# Fitting a minibinder to a RidA family protein

The site on this RidA family protein posed a problem of mixed chemistry. Its β-strands displayed aromatic and aliphatic side chains right beside hydroxyl groups, charges and backbone atoms able to form hydrogen bonds. A binder had to cover the greasy parts without stranding polar groups away from water.

Target sequence: MERKPILDAKTIGPYSPAQKVGNFLFVSGQIGLNPTTGVLENKDIETETKQTLVNLLAILNSAGYDSGDVISTTVYLKDIGDFAAMNAVYASFFQQGNYPTRATVQVAALPKDARVEISAIAYRQHKR

Starting minibinder, 89 residues: GESIVVFDEENPAVYFHVVMDPEYEEAILEAMLEDLGREEAREFLEEMYKDAKEALEELKKNPEYPPEFLANAKQLIAIIAALLEELDR

Here is the predicted structure of the unmutated complex.
């Protein structure tokens, strides 16, 4: 099965990087691709993680959600040795006391030779 | 830990799954108990569990969704179930 790059910022067509499924918003994995330049912000893992989270937030905001609505993330790391540096940036991105659940996975490779990819699920429980 | 192997012909990556961050799960439950209390935390988790099960069924019916959404929904359901079990102890 052919797998399209999750972070193709120029994707045009019937699908988008975020989709509503029931009361949840599912956001496809994002990498640290700068949307203005089209270049991966890979100076170091901290810069790359920051851009990844900025991209994720932009998608959430475009769908009417914010980081406080995120209830779950999956973090994919090329090298688990980057965990502490990734986590320092990650932790500052979410509100203390309102962190999403998280799974962290070491992978063999990511699109465009990225070091980190983050997907998310957002949820709003009450529509009454 | 667990490992999940995914083959992608265009980008032949091997995925390894490092099992969840248990410290985060415990901290999340503690925060919920502090903010909501046990009864409200249970209600929140039970409603989210129900909603997640419905989302999973929708994902199964429609293969046009990215395959990762199904995996993420299954992961979320497992985490919620674990939190509910912990709440019962």
């Amino acid at each position: 099965m052919e797998r399209k790059p999750i972070l193709d910022a120029k994707t045009i067509g019937p699908y988008s990087p975020a989709q509503k499924v029931g009361n949840f918003l599912f956001v496809s994995g994002q990498i640290g691709l700068n949307p203005t330049t089209g270049v991966l912000e890979n100076k170091d893992i901290e810069t790359e993680t920051k851009q990844t989270l900025v991209n994720l937030l932009a998608i959430l905001n475009s769908a009417g959600y914010d980081s406080g609505d995120v209830i779950s993330t999956t973090v994919y790391l090329k090298d688990i040795g980057d965990f502490a540096a990734m986590n320092a940036v990650y932790a500052s991105f979410f509100q203390q006391g309102n962190y999403p659940t998280r799974a962290t996975v070491q992978v063999a490779a990511l699109p465009k030779d990225a070091r980190v990819e983050i997907s998310a699920i957002a949820y709003r429980q009450h529509k009454r | 830990g667990e490992s999940i192997v995914v083959f992608d012909e265009e980008n032949p990556a091997v995925y390894f799954h490092v099992v969840m961050d248990p410290e985060y799960e415990e901290a999340i439950l503690e925060a919920m108990l502090e903010d909501l209390g046990r009864e409200e935390a249970r209600e929140f988790l039970e409603e989210m569990y129900k909603d997640a099960k419905e989302a999973l069924e929708e994902l199964k019916k429609n293969p046009e969704y990215p395959p990762e959404f199904l995996a993420n929904a299954k992961q979320l359901i497992a985490i919620i179930a674990a939190l509910l079990e912990e709440l019962d102890r």

The structures were generated by a model, and effects on binding were predicted from those interfaces rather than measured. Each candidate was made from, and compared with, the parent sequence, meaning the best design up to that point. Mutations always refer to the binder and were carried forward only where stated.

## 1. D35F/E47N/A52F/A55Y

In the binder's second helix, Glu47 lay against target Gln125, Ala52 against target Phe24, and Ala55 against target Val21 and Phe24. Asp35, in the first helix, had no lasting contact. Applied to the parent sequence, these mutations were predicted to disfavor binding strongly. No reliable binding mode emerged. Aromatic rings may have overfilled the space the alanines occupied, though no mutation was tested alone.

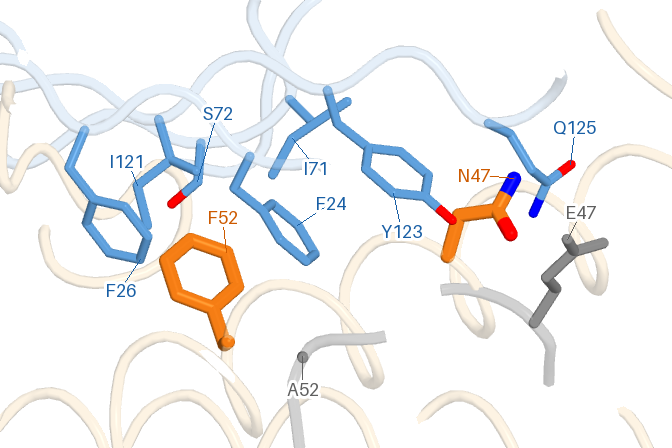
E47N and A52F are overlaid on the earlier pose near target Phe24 and Gln125, with old side chains gray, new ones orange and target residues blue. The close-ups each come from a single predicted structure, whose polar contacts are dashed; the description keeps to bonds found in a majority of the models.

## 2. I28L/E58L/Q75E/L76M

Binder Ile28 touched target Thr101, Glu58 touched target Val21, and Gln75 grazed target Ala103. Leu76, in the third helix, nestled against target Phe24, Ile71 and Ile121. Grafting these mutations onto the parent sequence greatly loosened its predicted grip. The candidate could not be placed with confidence, leaving the cause unclear. Even swaps that preserve hydrophobicity can change a side chain's fit.

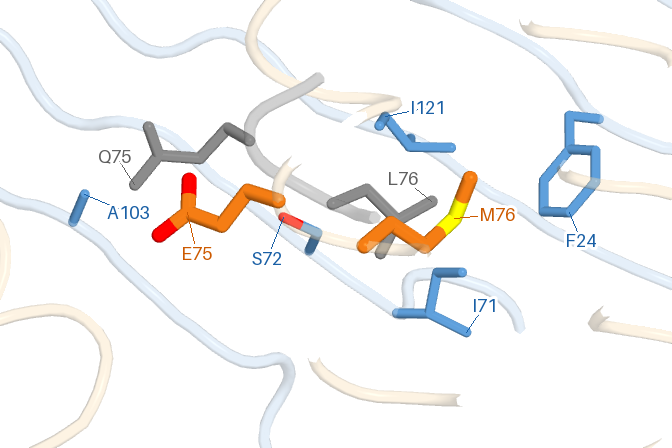
L76M and Q75E are shown with target Phe24, Ile71, Ala103 and Ile121.

## 3. F16G/A52M/P66G/N72Q

Binder Asn72 hydrogen-bonded to target Ser119 and rested on target Phe26 and Ile121, while Ala52 met target Phe24. Strand residue Phe16 and loop residue Pro66 only brushed the surface. With these mutations, the modelled binder held the target less firmly. Met52 reached target Phe26, but Gln72 lost that contact while keeping the hydrogen bond, and binder Leu76 left target Phe24. The glycines may also have made the backbone too flexible.

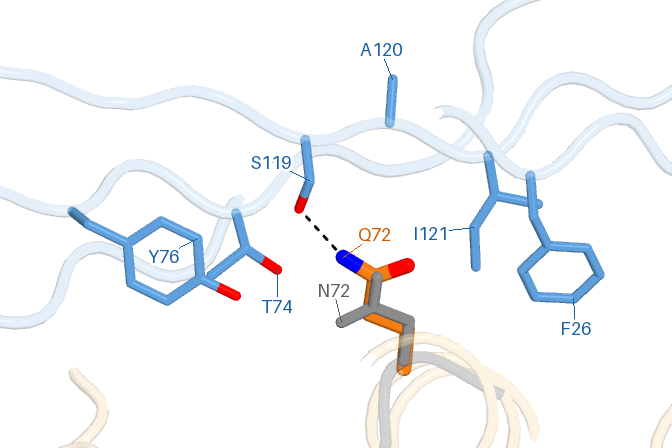
N72Q is shown with target Phe26, Ser119 and Ile121.

## 4. Y15E

Tyr15, in the binder's second strand, made no consistent contact with the target. With Y15E, binding was predicted to be better. Glu15 itself only skimmed target Gln106, but binder Phe16 gained contact with target Val107, His17 formed a backbone hydrogen bond with target Gln106, and Val19 reached target Ile80. The benefit seemed indirect, perhaps from better seating of the strand. This candidate became the parent sequence.

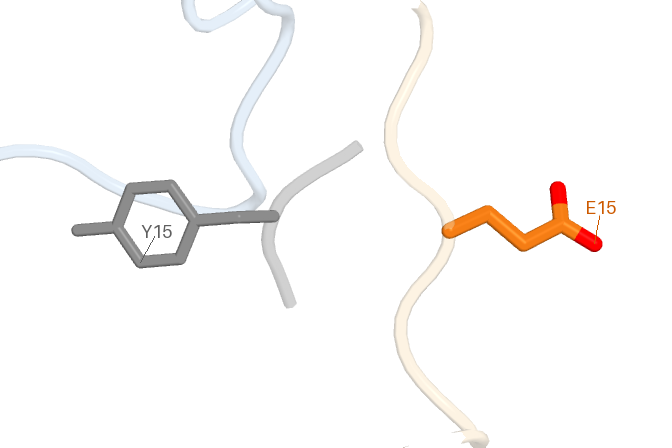
Y15E is shown with the old binder overlaid on the new pose, with no target residue near enough to draw.

## 5. E68Y

Binder Glu68, in the third helix, touched target Ser28 and hydrogen-bonded to the backbone of target Gly29, but sat near the like charge of target Glu117. Applied to the parent sequence, E68Y disfavored binding in the prediction. Tyr68 found no stable partner, and binder Phe69 lost target Ser28. Removing the repulsion apparently did not make up for losing the hydrogen bond and packing.

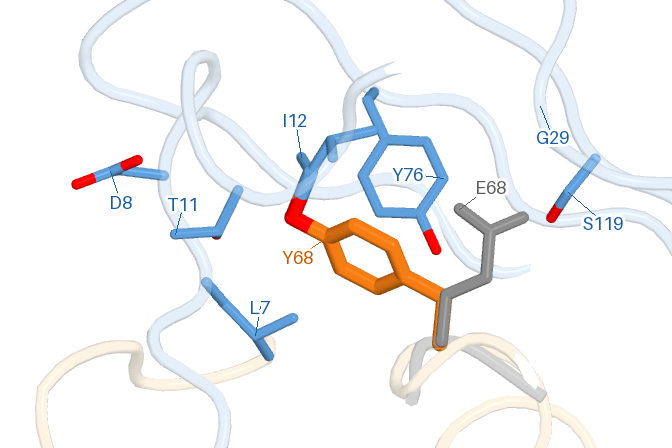
E68Y is shown with target Gly29, Tyr76 and Ser119.

## 6. H17I/V19Y/F44L/L76D

Binder His17 and Val19 paired through their backbones with target Gln106 and Thr104. Phe44 lay on target Tyr123 and Gln125, and Leu76 occupied the patch around target Ile71. Grafting in these mutations sharply weakened the computed grip, and no dependable pose remained. Asp76 was a plausible culprit, since burying a carboxylate among hydrophobic groups is costly, but the other mutations could have contributed.

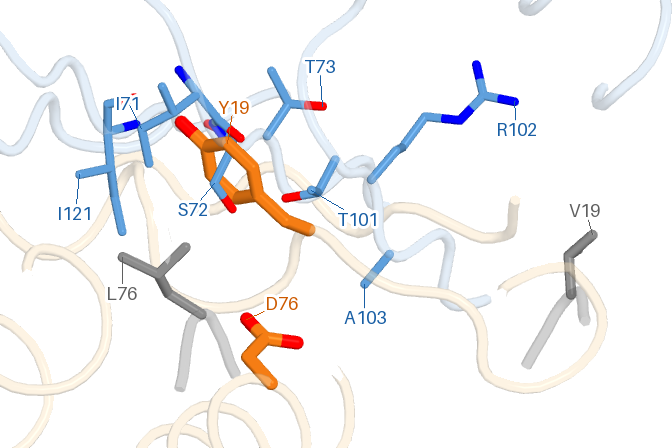
V19Y and L76D are overlaid on the earlier pose near target Ile71, Ala103 and Ile121.

## 7. Y24A

Binder Tyr24, in the first helix, fitted among target Tyr90, Tyr99, Thr101 and Arg102, hydrogen-bonding to target Tyr90 and the backbone of target Pro100. With Y24A, the binder was predicted to hold the target less firmly. Ala24 kept none of these contacts, and the strand contacts gained with Y15E also disappeared. The tyrosine probably served as an anchor that a methyl group could not replace.

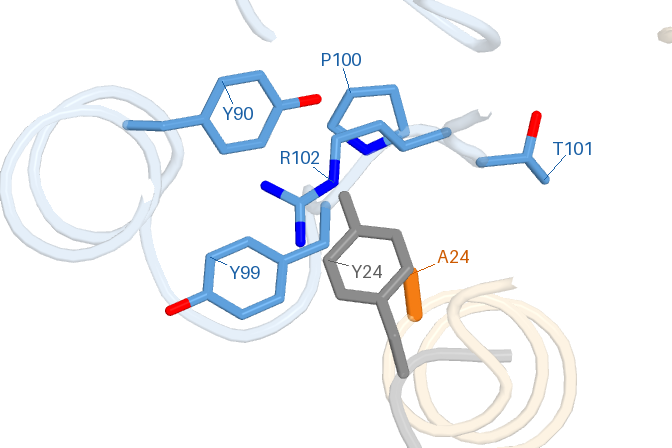
Y24A is shown with target Tyr90, Tyr99, Pro100, Thr101 and Arg102.

## 8. Y65E

Tyr65, in a binder loop, covered target Gln19 and Val21. With Y65E in place, binding was expected to be poorer. Glu65 still touched target Gln19 but no longer reached target Val21. A broad ring likely shielded that hydrophobic side chain better than a charged group could.

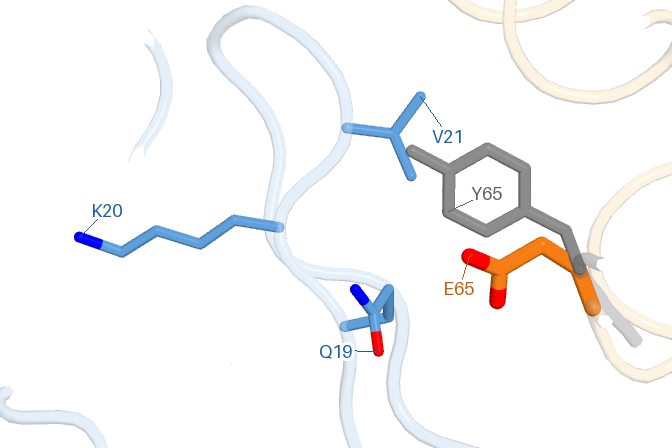
Y65E is shown with target Gln19, Lys20 and Val21.

## 9. I28F/E68Q

Binder Ile28 contacted target Tyr99 and Thr101, while Glu68 bonded to the backbone of target Gly29, close to target Glu117. Applied to the parent sequence, I28F/E68Q was predicted to favor binding. Phe28 touched target Ile71 and Thr101. Gln68 kept the backbone bond and added hydrogen bonds to target Tyr76 and Glu117.

Unlike glutamate, glutamine can donate a hydrogen bond to a carboxylate, so it plausibly turned repulsion into attraction while keeping the fit that tyrosine had lost. The larger Phe28 may have helped too, and their shares could not be separated. Both were carried forward.

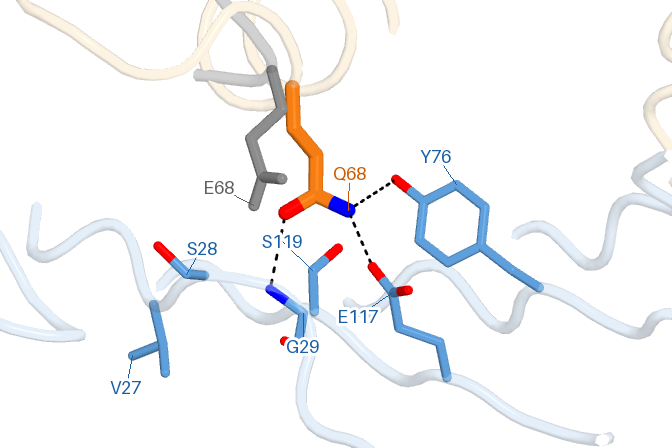
E68Q is shown with target Gly29, Tyr76 and Glu117.

## 10. V19F

Binder Val19 made a backbone hydrogen bond with target Thr104. Grafting V19F onto the parent sequence left its predicted grip essentially unchanged. Phe19 preserved the bond and added some packing on the same threonine. Backbone pairing probably mattered more here than side-chain size.

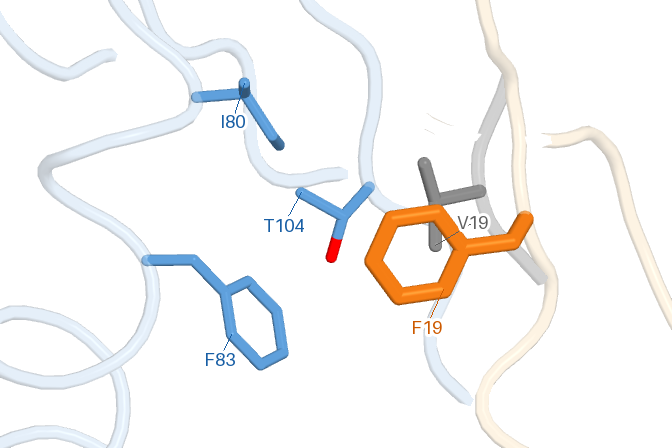
V19F is shown with target Ile80, Phe83 and Thr104.

## 11. V18Y/E58Q

Binder Val18, in the second strand, touched target Val105, and Glu58, in the second helix, touched target Val21. With V18Y/E58Q, the modelled binder held the target about as firmly. Both replacements kept the same partners, suggesting that neither the larger ring nor the removal of charge offered much.

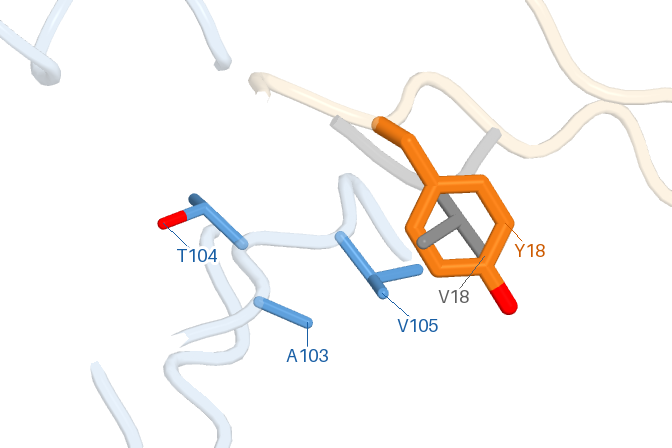
V18Y is shown with target Ala103, Thr104 and Val105.

## 12. V18W/D51I/Q68L/A73F

Binder Asp51 hydrogen-bonded to target Asn23 and Tyr123, and Gln68 to target Gly29, Tyr76 and Glu117. Val18 met target Val105, and Ala73 met target Phe26. With these mutations, predicted binding was far poorer, and no trustworthy complex formed. Isoleucine and leucine side chains cannot hydrogen-bond, and the new rings may have crowded the interface, but individual effects remained unresolved.

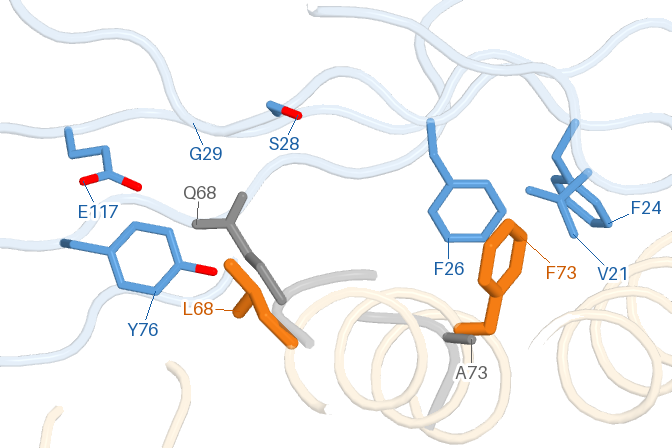
Q68L and A73F are overlaid on the earlier pose near target Phe26, Gly29, Tyr76 and Glu117.

## 13. V19F/E25L

Binder Val19 paired with the backbone of target Thr104, while Glu25, in the first helix, leaned on target Thr101. Applied to the parent sequence, V19F/E25L was computed to be roughly binding-neutral. Both contacts persisted, and binder Asn72 gained packing on target Phe26. As V19F alone had also been neutral, the charge at position 25 appeared dispensable.

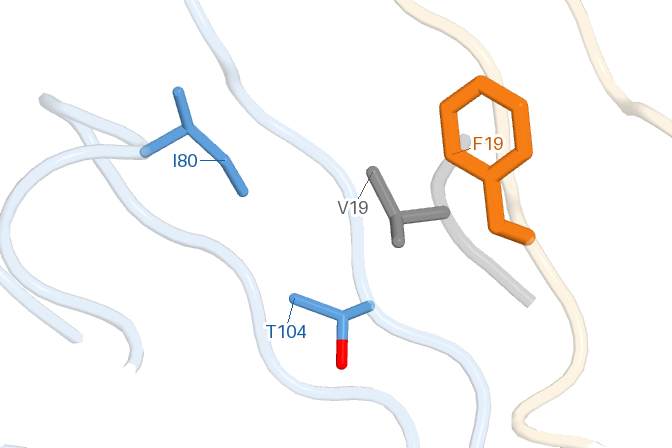
V19F is shown with target Ile80 and Thr104.

## 14. Y24G/F28N/F44H/A55D

Binder Tyr24 lay among target Tyr90, Tyr99 and Arg102, and Phe28 against target Ile71 and Thr101. Phe44 covered target Tyr123 and Gln125, and Ala55 faced target Val21 and Phe24. Grafting in these mutations loosened the predicted grip considerably. The binder shifted, Gly24 and His44 made no lasting contacts, and several strand contacts vanished. Asn28 hydrogen-bonded to target Val70, Asn98 and Tyr99, and Asp55 to target Gly22, but these gains apparently could not replace the aromatic packing.

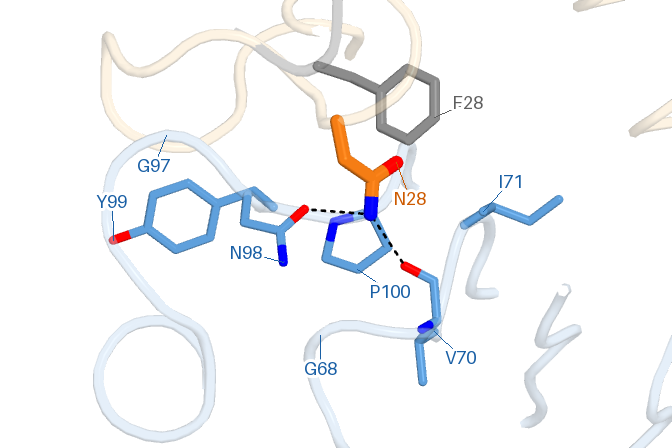
F28N is shown with target Val70, Ile71, Asn98 and Tyr99.

## 15. F69I

Binder Phe69, in the third helix, spread across target Gln19, Phe26, Val27 and Ser28. With F69I, the binder was expected to hold the target less firmly. Ile69 retained only target Gln19 and Phe26. Hydrophobicity alone seemed insufficient, as a flat ring covered more of this surface than a branched chain.

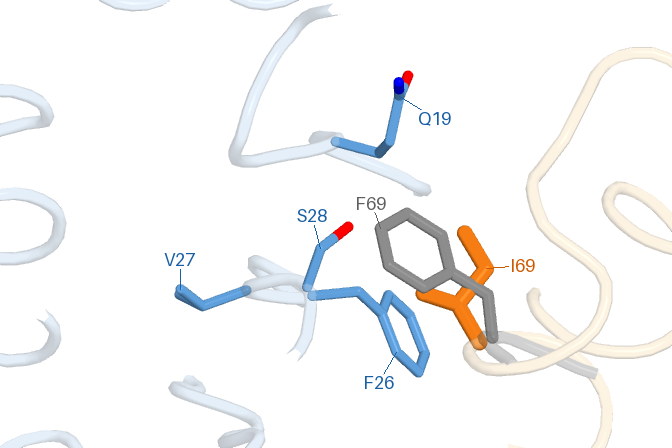
F69I is shown with target Gln19, Phe26, Val27 and Ser28.

## 16. V19F/E25L/Q75I/I79V

Binder Val19 paired with target Thr104, and Glu25 and Ile79 both touched target Thr101. Gln75 hydrogen-bonded to target Thr74 and rested on target Ala103. With these mutations, binding was predicted to be better. Phe19 and Val79 kept their positions' contacts, while Leu25 and Ile75 only grazed the target. Binder Tyr24 gained target Thr101 and Phe28 gained target Pro100, although the hydrogen bonds from His17 to target Gln106 and from Gln68 to target Tyr76 were lost.

Since V19F/E25L had been neutral, the gain probably required Q75I, I79V or both, perhaps by letting the first helix settle closer. All four mutations entered the parent sequence.

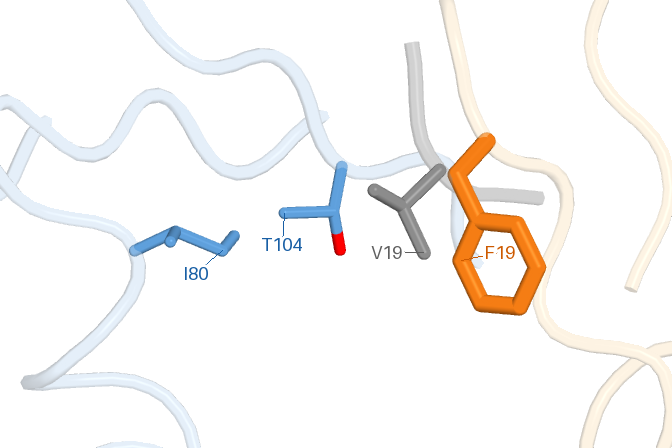
V19F is shown beside target Ile80 and Thr104.

## 17. F44W/E58L/F69I/A73W

Binder Phe44 touched target Tyr123, Glu58 touched target Val21, and Ala73 touched target Phe26. Phe69 spanned target Gln19, Phe26 and Ser28. Applied to the parent sequence, these mutations were predicted to disfavor binding. Trp44 extended to target Gln125 and His126, and Trp73 to target Val21, Phe24 and Ile121. However, Ile69 kept only target Phe26, Leu58 left target Val21, and binder Leu59 lost target Phe26. The added bulk may have displaced neighbors, and F69I had already been unfavorable alone.

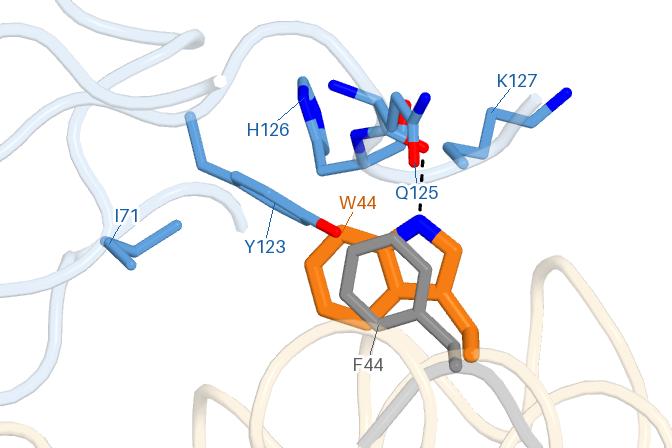
F44W is shown with target Tyr123, Gln125 and His126.

## 18. V14R/N72E

Binder Val14 sat in a loop without steady target contact, whereas Asn72 touched target Phe26 and hydrogen-bonded to target Tyr76 and Ser119. Grafting V14R/N72E onto the parent sequence left its modelled grip much the same. Arg14 found no partner. Glu72 kept the hydrogen bonds, which may explain its tolerance, although its packing on target Phe26 and the bond from binder Gln68 to target Gly29 were lost.

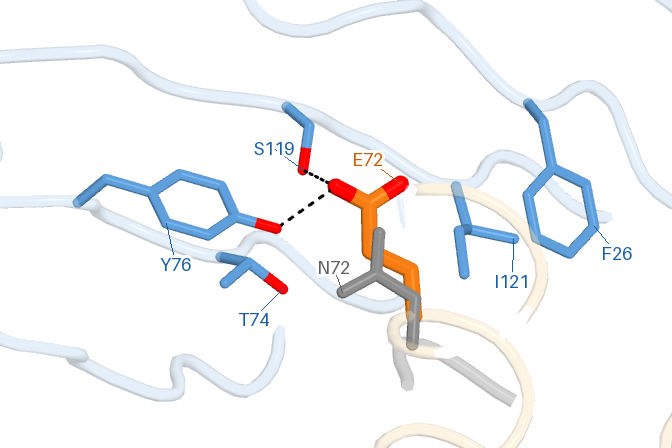
N72E is shown with target Phe26, Tyr76 and Ser119.

## The resulting design

Candidate 16 was the best overall, carrying Y15E/V19F/E25L/I28F/E68Q/Q75I/I79V. It had a confidently modelled interface and was predicted to bind far better than the starting design.

Final sequence: GESIVVFDEENPAVEFHVFMDPEYLEAFLEAMLEDLGREEAREFLEEMYKDAKEALEELKKNPEYPPQFLANAKILIAVIAALLEELDR

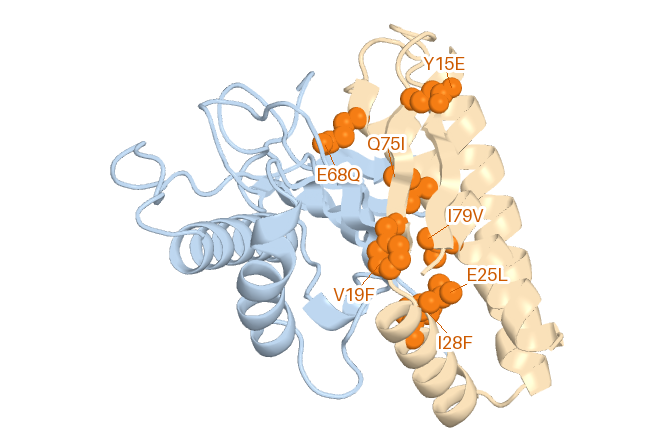
The final complex is shown with the target pale blue, the binder pale orange and side chains that differ from the start as orange spheres.

## What this target wants from a binder

The predictions favored aromatic residues at binder positions 24, 65 and 69: tyrosine beside target Tyr90 and Arg102, tyrosine over target Val21, and phenylalanine across target Phe26 and Ser28. Shrinking or replacing each ring alone weakened predicted binding. Binder Phe28, Phe44, Met48, Leu59 and Leu76 supplied further hydrophobic cover, with small alanines at 52, 55 and 73, although these were not tested individually.

At polar spots, the models favored matched partners: binder Gln68 beside target Gly29 and Glu117, Asp51 beside target Asn23 and Tyr123, Asp21 against target Arg102, and a hydrogen-bonding residue at 72 facing target Ser119. Binder position 19 paired through its backbone with target Thr104 and accepted valine or phenylalanine. Glu15 and the Ile75/Val79 combination seemed to help indirectly.

The predictions argued against tyrosine at binder position 68 and, more tentatively because the mutations came in groups, against charge at 55 or 76, bulky rings in place of the interface alanines, and hydrophobic replacements for Asp51 or Gln68.